# Designing a minibinder against a Varibaculum DUF4352 domain-containing protein

Target sequence: MRQADSRGGKAAAGDSKKSEKNADNSKLAIGKAVTLDNGLQVSVDSKTEKTDQVGDKYLLVTVTYINTGSEPVDYNEFDWKQTSDSGNMKDPEIPALDEEPLGDGSLKADGTVTGIVPVKPDAASISYFGNIIDKEAAATWLLK

Starting binder: NLDDELSEIEKIERVKELLKEMKEEIEEILDEAREDGKDPKEVRKEIRETKRLYKELIKEVLNQ

Folding the sequences together gives this model.
């Protein structure tokens, strides 16, 4: 079996470590980081409930990017999506808060950025998609 | 004071309307970008500009 959980079957010489890392980024615990193929390390560090300036509640998810690759990596809070218990996947929320969410920028090699991705208070998971138009998650963290 | 209370309620409702409008515009930008395969850098620029505009409108409502 060694490895073959997440892909089409070839038991090529790939190590089980590589297979584990790539194959099982779909149910990460808060605090875990993944390193993506481009060298970007991404983590979901914590979650905090907050009420915004107009009384609506949110879950503020803190995420950190560490660019261990050689090329700049663009980042935006809309690279992330939340998923409900029922499986509805949606873009992040936009609260009326003084602090800015993660926002938009470019992270140079060896750079680090930490920011907030707001989601619904009852979001079950949050996923990173690599860029704003990607259609498949690169990693998913459980929030419950 | 009743006048102050009504003003605060109206501010909150106006901000909620602006947030809804911003969310709808960003959803439209994202939908078009995904349909058309737009350059992610241009999409991020559109979102940044939209957020800047609405943030300024919201700030004006909240700050008198």
């Amino acid at each position: 079996m060694r490895q073959a959980d997440s892909r089409g079957g070839k038991a090529a010489a790939g190590d089980s470590k590589k297979s584990e890392k790539n194959a099982d980024n779909s149910k990460l615990a808060i605090g875990k980081a993944v390193t993506l193929d481009n060298g970007l390390q991404v983590s979901v560090d914590s979650k905090t409930e907050k009420t915004d300036q107009v009384g609506d509640k949110y879950l503020l998810v803190t995420v950190t990017y560490i660019n261990t690759g050689s090329e700049p990596v663009d980042y935006n809070e809309f690279d992330w999506k939340q998923t409900s218990d029922s499986g509805n996947m949606k873009d992040p929320e936009i609260p009326a808060l003084d602090e800015e969410p993660l926002g938009d920028g470019s992270l140079k090699a060896d750079g680090t950025v930490t920011g907030i991705v707001p989601v619904k208070p009852d979001a079950a998971s949050i996923s990173y998609f690599g860029n704003i138009i990607d259609k498949e998650a690169a990693a998913t963290w459980l929030l419950k | 004071n009743l006048d102050d209370e009504l003003s605060e309620i109206e501010k909150i409702e106006r901000v909620k309307e602006l947030l809804k409008e911003m969310k709808e515009e960003i959803e439209e930008i994202l939908d078009e970008a995904r349909e058309d395969g737009k350059d992610p850098k241009e999409v991020r620029k559109e979102i940044r500009e939209t957020k800047r505009l609405y943030k300024e409108l919201i700030k004006e409502v909240l700050n008198q």

Every structure and binding outcome here is a computed prediction, and nothing has been measured.

## The helices facing target V54, F78 and I94

Trial 1 introduces V15P in binder helix 1 and I47E in helix 2. V15 packs against target V54, and I47 against target F78 and I132. Per the model, the pair greatly impairs recognition, and the parent sequence (the best design so far) stays unchanged. No reliable pose emerges. Proline may distort the helix, and glutamate may suit its nonpolar neighbors poorly.

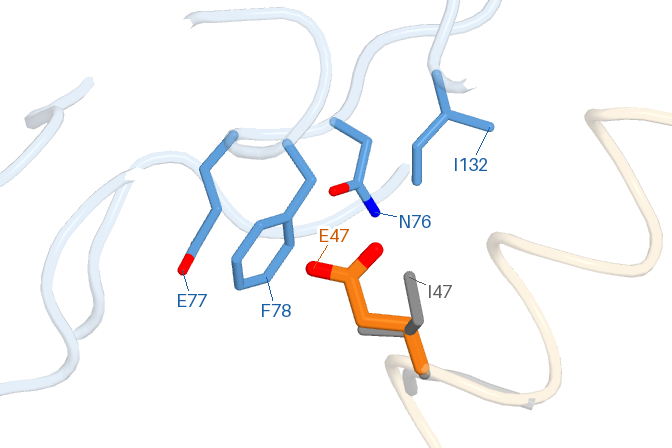
I47E overlaid on the parent pose near target N76, F78 and I132, with the old side chain gray, the new one orange and target residues blue. Only one of the repeated predictions is pictured each time, with dashes for its possible hydrogen bonds; the discussion ignores those that don't recur across predictions.

In trial 2, M22W replaces a helix 1 contact with target I94, and K51R a helix 2 salt bridge to target E77. The predicted grip tightens greatly, and this variant becomes the parent sequence. W22 keeps I94, which binder I26 now reaches too, while R51 keeps its bridge and adds target P101. Larger side chains plausibly fill the interface better, though neither can be credited alone.

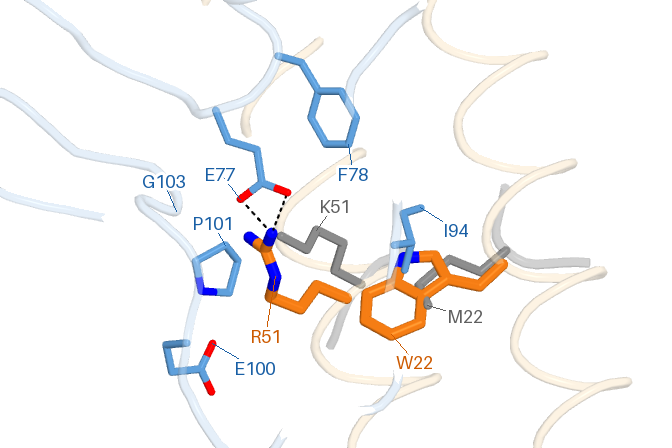
K51R and M22W near target E77, I94 and P101.

Trial 3 combines I26L and V43W. I26 rests on target F78 and I94, and V43 on target I132. The computed result is parity, so the parent sequence stays. Leucine preserves both contacts. W43 adds target N76, but nearby losses, including binder K41's salt bridge to target D74, may offset this.

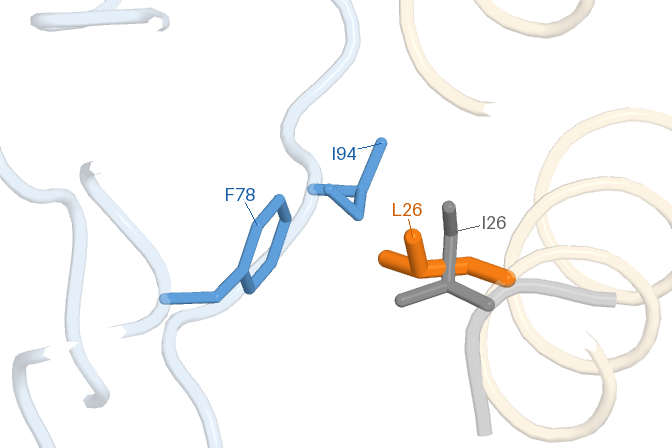
I26L beside target F78 and I94.

## Helix 2 and the acidic surface

Trial 4 makes I47Y and R48E, where I47 contacts target F78 and R48 pairs with target D104. Per the model, recognition suffers badly, and both are discarded. Y47 hydrogen-bonds to target N76, but binder V43 and R44 lose packing, suggesting that the ring crowds its neighbors. E48 sits near the like-charged D104, which need not be the cause.

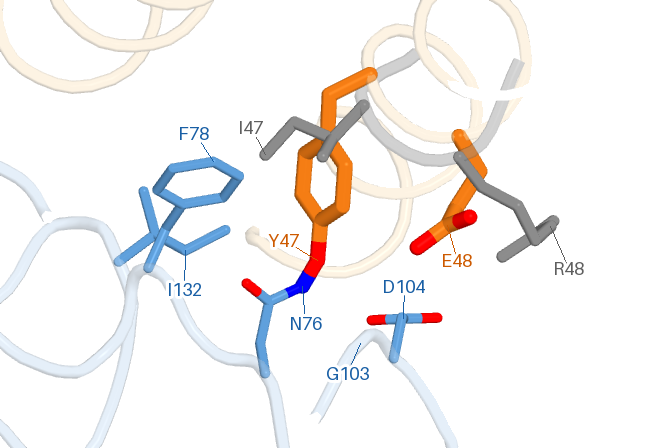
I47Y and R48E near target N76, F78 and D104.

In trial 5, the binder is altered by G37F, at a loop residue grazing target I133, and K55R, at one bonding to target E100 and the L97 backbone. Its modelled grip is kept as it was, and so is the parent sequence. F37 finds no steady partner. R55 adds a hydrogen bond to the target D98 backbone without evident benefit.

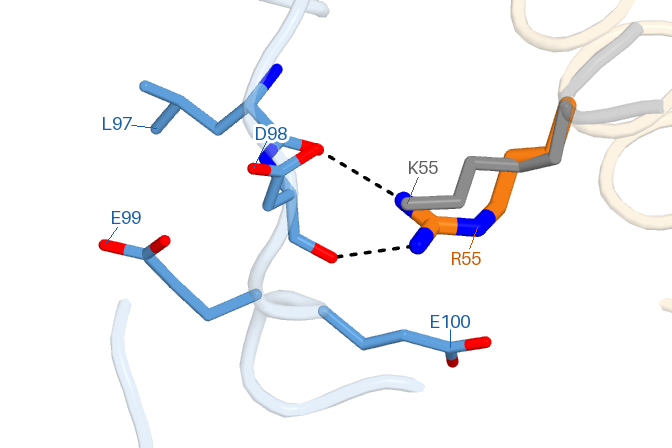
K55R beside target L97, D98 and E100.

Trial 6 examines R44A with I47Q. R44 packs along target D74 to N76 and forms salt bridges to D74, D79 and D104, while I47 touches target F78. The result is a predicted gain, and both mutations enter the parent sequence. A44 and binder R48 pack on D104, and Q47 hydrogen-bonds to N76 while retaining F78. A neutral amide and less bulk may together fit better, despite the lost bridges, including binder R51's to target E77.

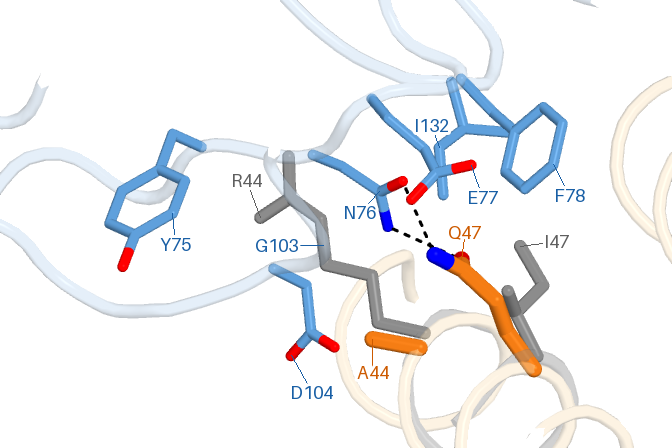
R44A and I47Q near target N76, F78 and D104.

Trial 7 brings P40A and R51M. P40 only brushes target I132, whereas R51 now pairs with target E100 and lies against P101. Per the model, recognition is greatly impaired, and the variant is dropped. The pose shifts, M51 meets target I94, and binder R34 loses target I132 and I133. The charge at 51 probably helps position the binder.

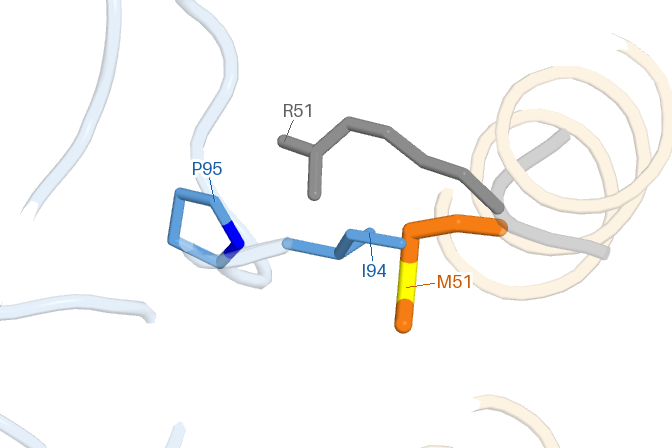
R51M near target I94 and P95, with the parent binder overlaid on the new pose.

## Helix 1 and the loops at target V54 and A96

Trial 8 alters the binder by K16L and V43F, at contacts with target V54 and I132, respectively. The predicted grip holds steady, and the parent sequence stands. L16 keeps V54, and F43 adds target F78. Position 43 seems to have room for a ring without needing one.

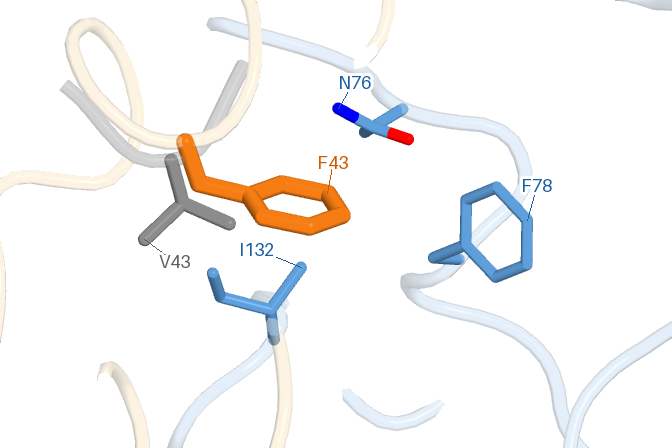
V43F near target F78 and I132.

Trial 9 examines L19I and I26A. L19 lies against target A96, and I26 against target F78 and I94. The result is a large computed loss, and neither is kept. I19 retains A96, but A26 loses F78 and scarcely reaches I94, while binder Q47 loses its bond to target N76. A gap in the hydrophobic packing is the likely cause.

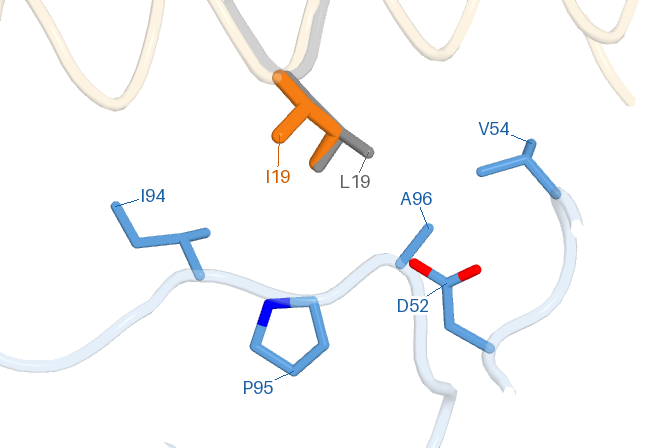
L19I near target I94, P95 and A96.

Trial 10 pairs K16R, at a contact with target V54, and D36Y, at a helix 1 position with no steady partner. Per the model, recognition probably stays intact, and the parent sequence remains. R16 gains a hydrogen bond to the V54 backbone and a salt bridge to target D56, while Y36 stays unengaged. Competition from water may limit what the new bonds are worth.

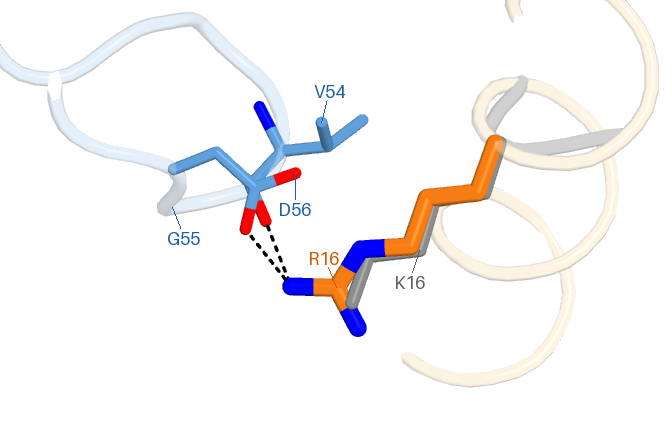
K16R beside target V54 and D56.

In trial 11, R48Q and K55G replace residues forming salt bridges to target D104 and E100. The modelled grip is about the same, so neither is adopted. Q48 hydrogen-bonds to D104, and G55 has no lasting contact. Both bridges appear dispensable.

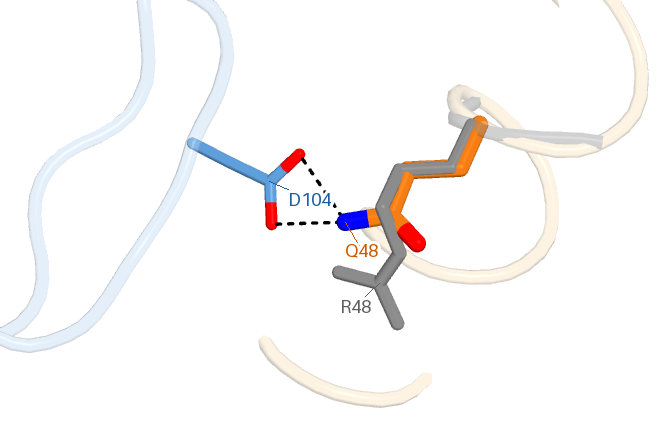
R48Q beside target D104.

Trial 12 examines L19H, at the contact with target A96, and K23L, at a residue skimming target E93 and I94. Predicted binding matches the parent sequence, which stays. H19 hydrogen-bonds to the I94 backbone and L23 packs on I94, but binder V15 and K16 release target V54, and K55 releases E100. Gains and losses seem to cancel.

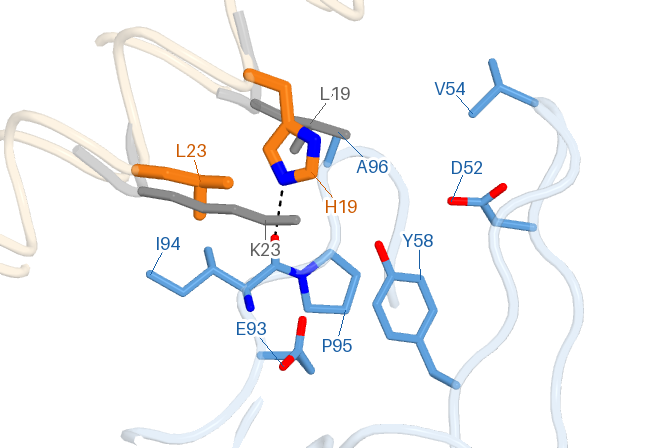
L19H and K23L near target E93, I94 and A96.

## Contacts with target D91, E100 and I132

Trial 13 makes R34L and R48K. R34, in helix 1, forms a salt bridge to target D91, hydrogen-bonds to the I132 backbone and packs on I133, despite the nearby positive K81. R48 pairs with target D104. Per the model, recognition falls sharply, and the variant is dropped. L34 keeps only I133, and K48 hardly reaches D104. Since trial 11 tolerated losing R48, the missing bonds at 34 probably matter more.

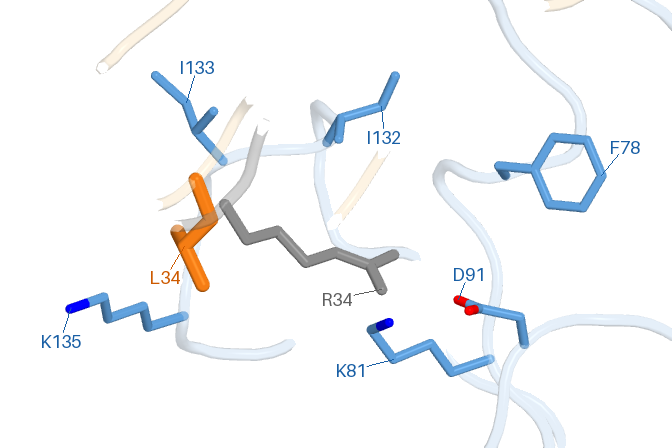
R34L near target D91, I132 and I133.

Trial 14 alters the same R34 by R34K and adds K55R, at a salt bridge to target E100. The predicted grip loosens, and the parent sequence stays. R55 bonds much as in trial 5, but K34 loses target D91, I132 and I133 while remaining near K81. Arginine's reach and branched hydrogen-bonding group appear to matter beyond its charge.

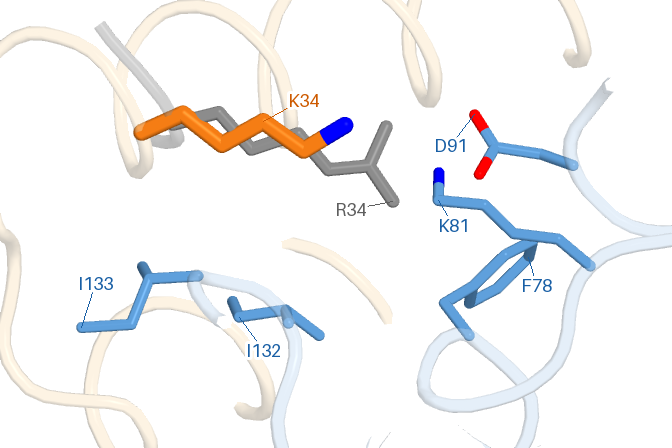
R34K near target K81, D91 and I132.

Trial 15 examines V15P, at a contact with target V54, and R51L, at the contact with target E100 and P101. The result is a large modelled loss, and both are discarded. In a different pose, P15 has no steady partner and L51 meets target I94. The resemblance to trial 7 implicates position 51, though proline may contribute.

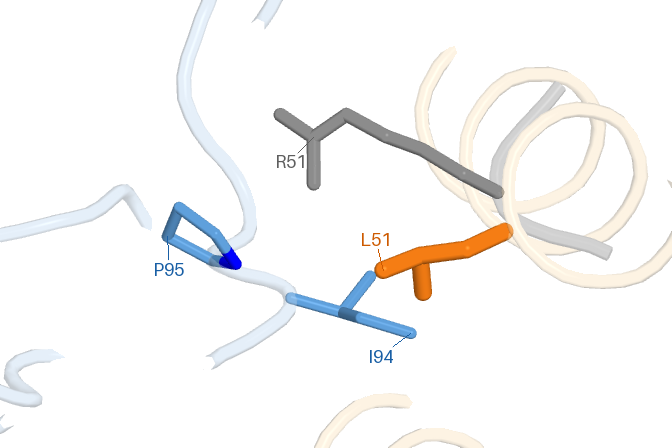
R51L near target I94 and P95, with the parent binder overlaid on the new pose.

## The flanks at target V54 and D104

Trial 16 introduces I12M and K16T, replacing residues that both touch target V54. Per the model, recognition is probably unaffected, and the parent sequence stands. M12 keeps the contact and T16 nearly loses it, suggesting a permissive edge.

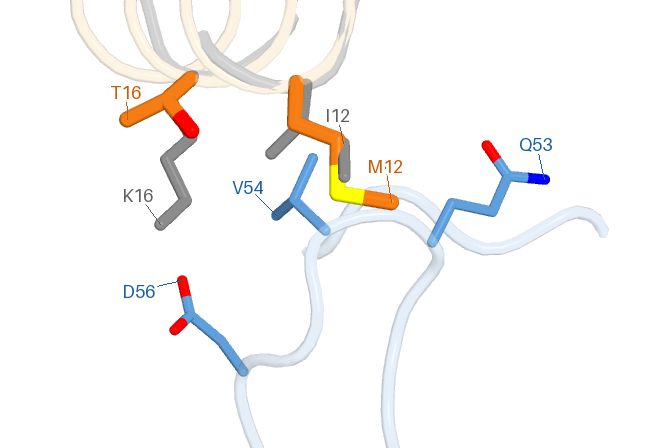
I12M and K16T near target V54.

Trial 17 alters the binder by K16R, beside target V54, and R48D, at the salt bridge to target D104. Its computed grip is kept, as is the parent sequence. R16 again bonds to target V54 and D56, while D48 faces a like charge. The repulsion seems mild or compensated, which points toward tyrosine as the problem in trial 4.

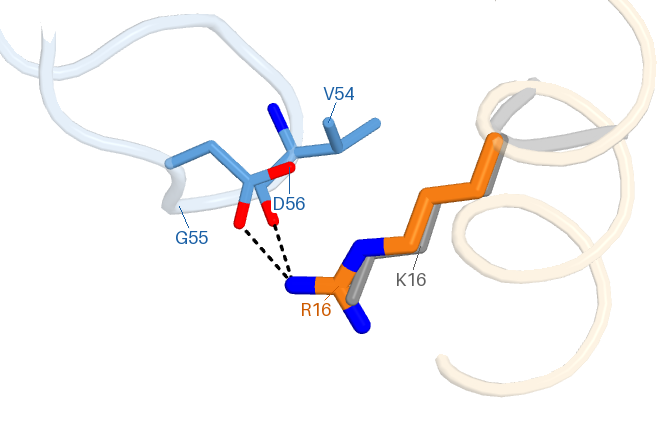
K16R beside target V54 and D56.

Trial 18 examines R48H and R51L, replacing the partners of target D104 and of E100 and P101. The result is a large predicted loss, and neither is kept. No dependable pose is found, so contacts cannot explain it, but earlier trials make position 51 the likelier cause.

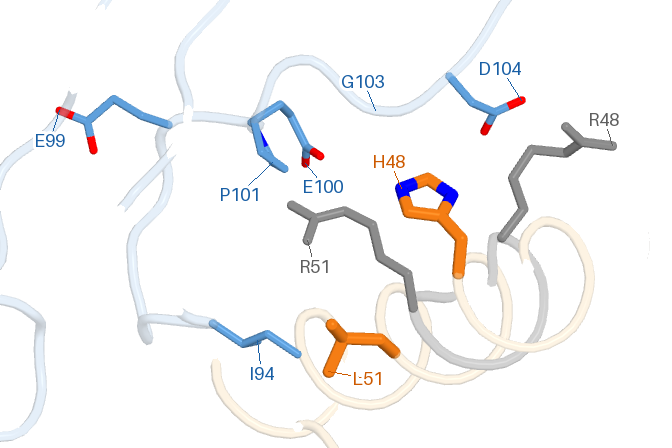
R48H and R51L overlaid on the parent pose near target E100, P101 and D104.

## What the target wants from a binder

The best design comes from trial 6 and carries M22W, R44A, I47Q and K51R. It is predicted to bind far better than the start, with a confidently modelled interface.

Final binder: NLDDELSEIEKIERVKELLKEWKEEIEEILDEAREDGKDPKEVAKEQRETRRLYKELIKEVLNQ

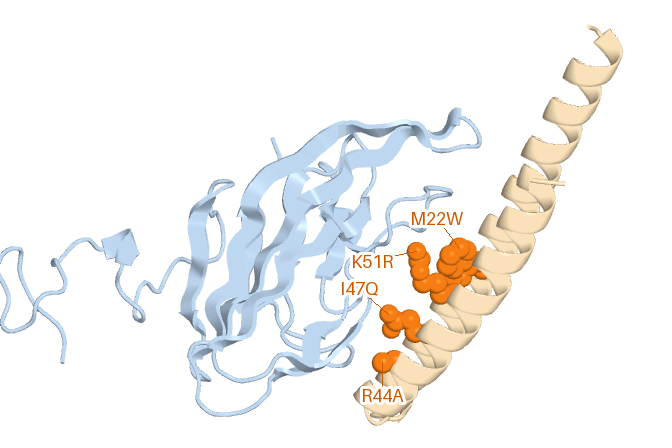
The final complex, with the target pale blue, the binder pale orange and the changed side chains as orange spheres.

The predictions favor a hydrophobic center on target F78 and I94, covered by binder W22 and isoleucine or leucine at 26. Around it they favor arginine at 34, for target D91 and the I132 backbone, and at 51, for target E100 and P101. A small residue at 44 together with glutamine at 47 suits target D104 and N76. Binder positions 12, 16, 43, 48 and 55 accept varied side chains, and extra bonds there bring no clear gain.

The predictions argue against replacing R34, placing a nonpolar residue at 51 or shrinking 26 to alanine. Proline at 15 and glutamate or tyrosine at 47 also look unfavorable. Because every mutation is tested alongside another, these individual roles remain inferences.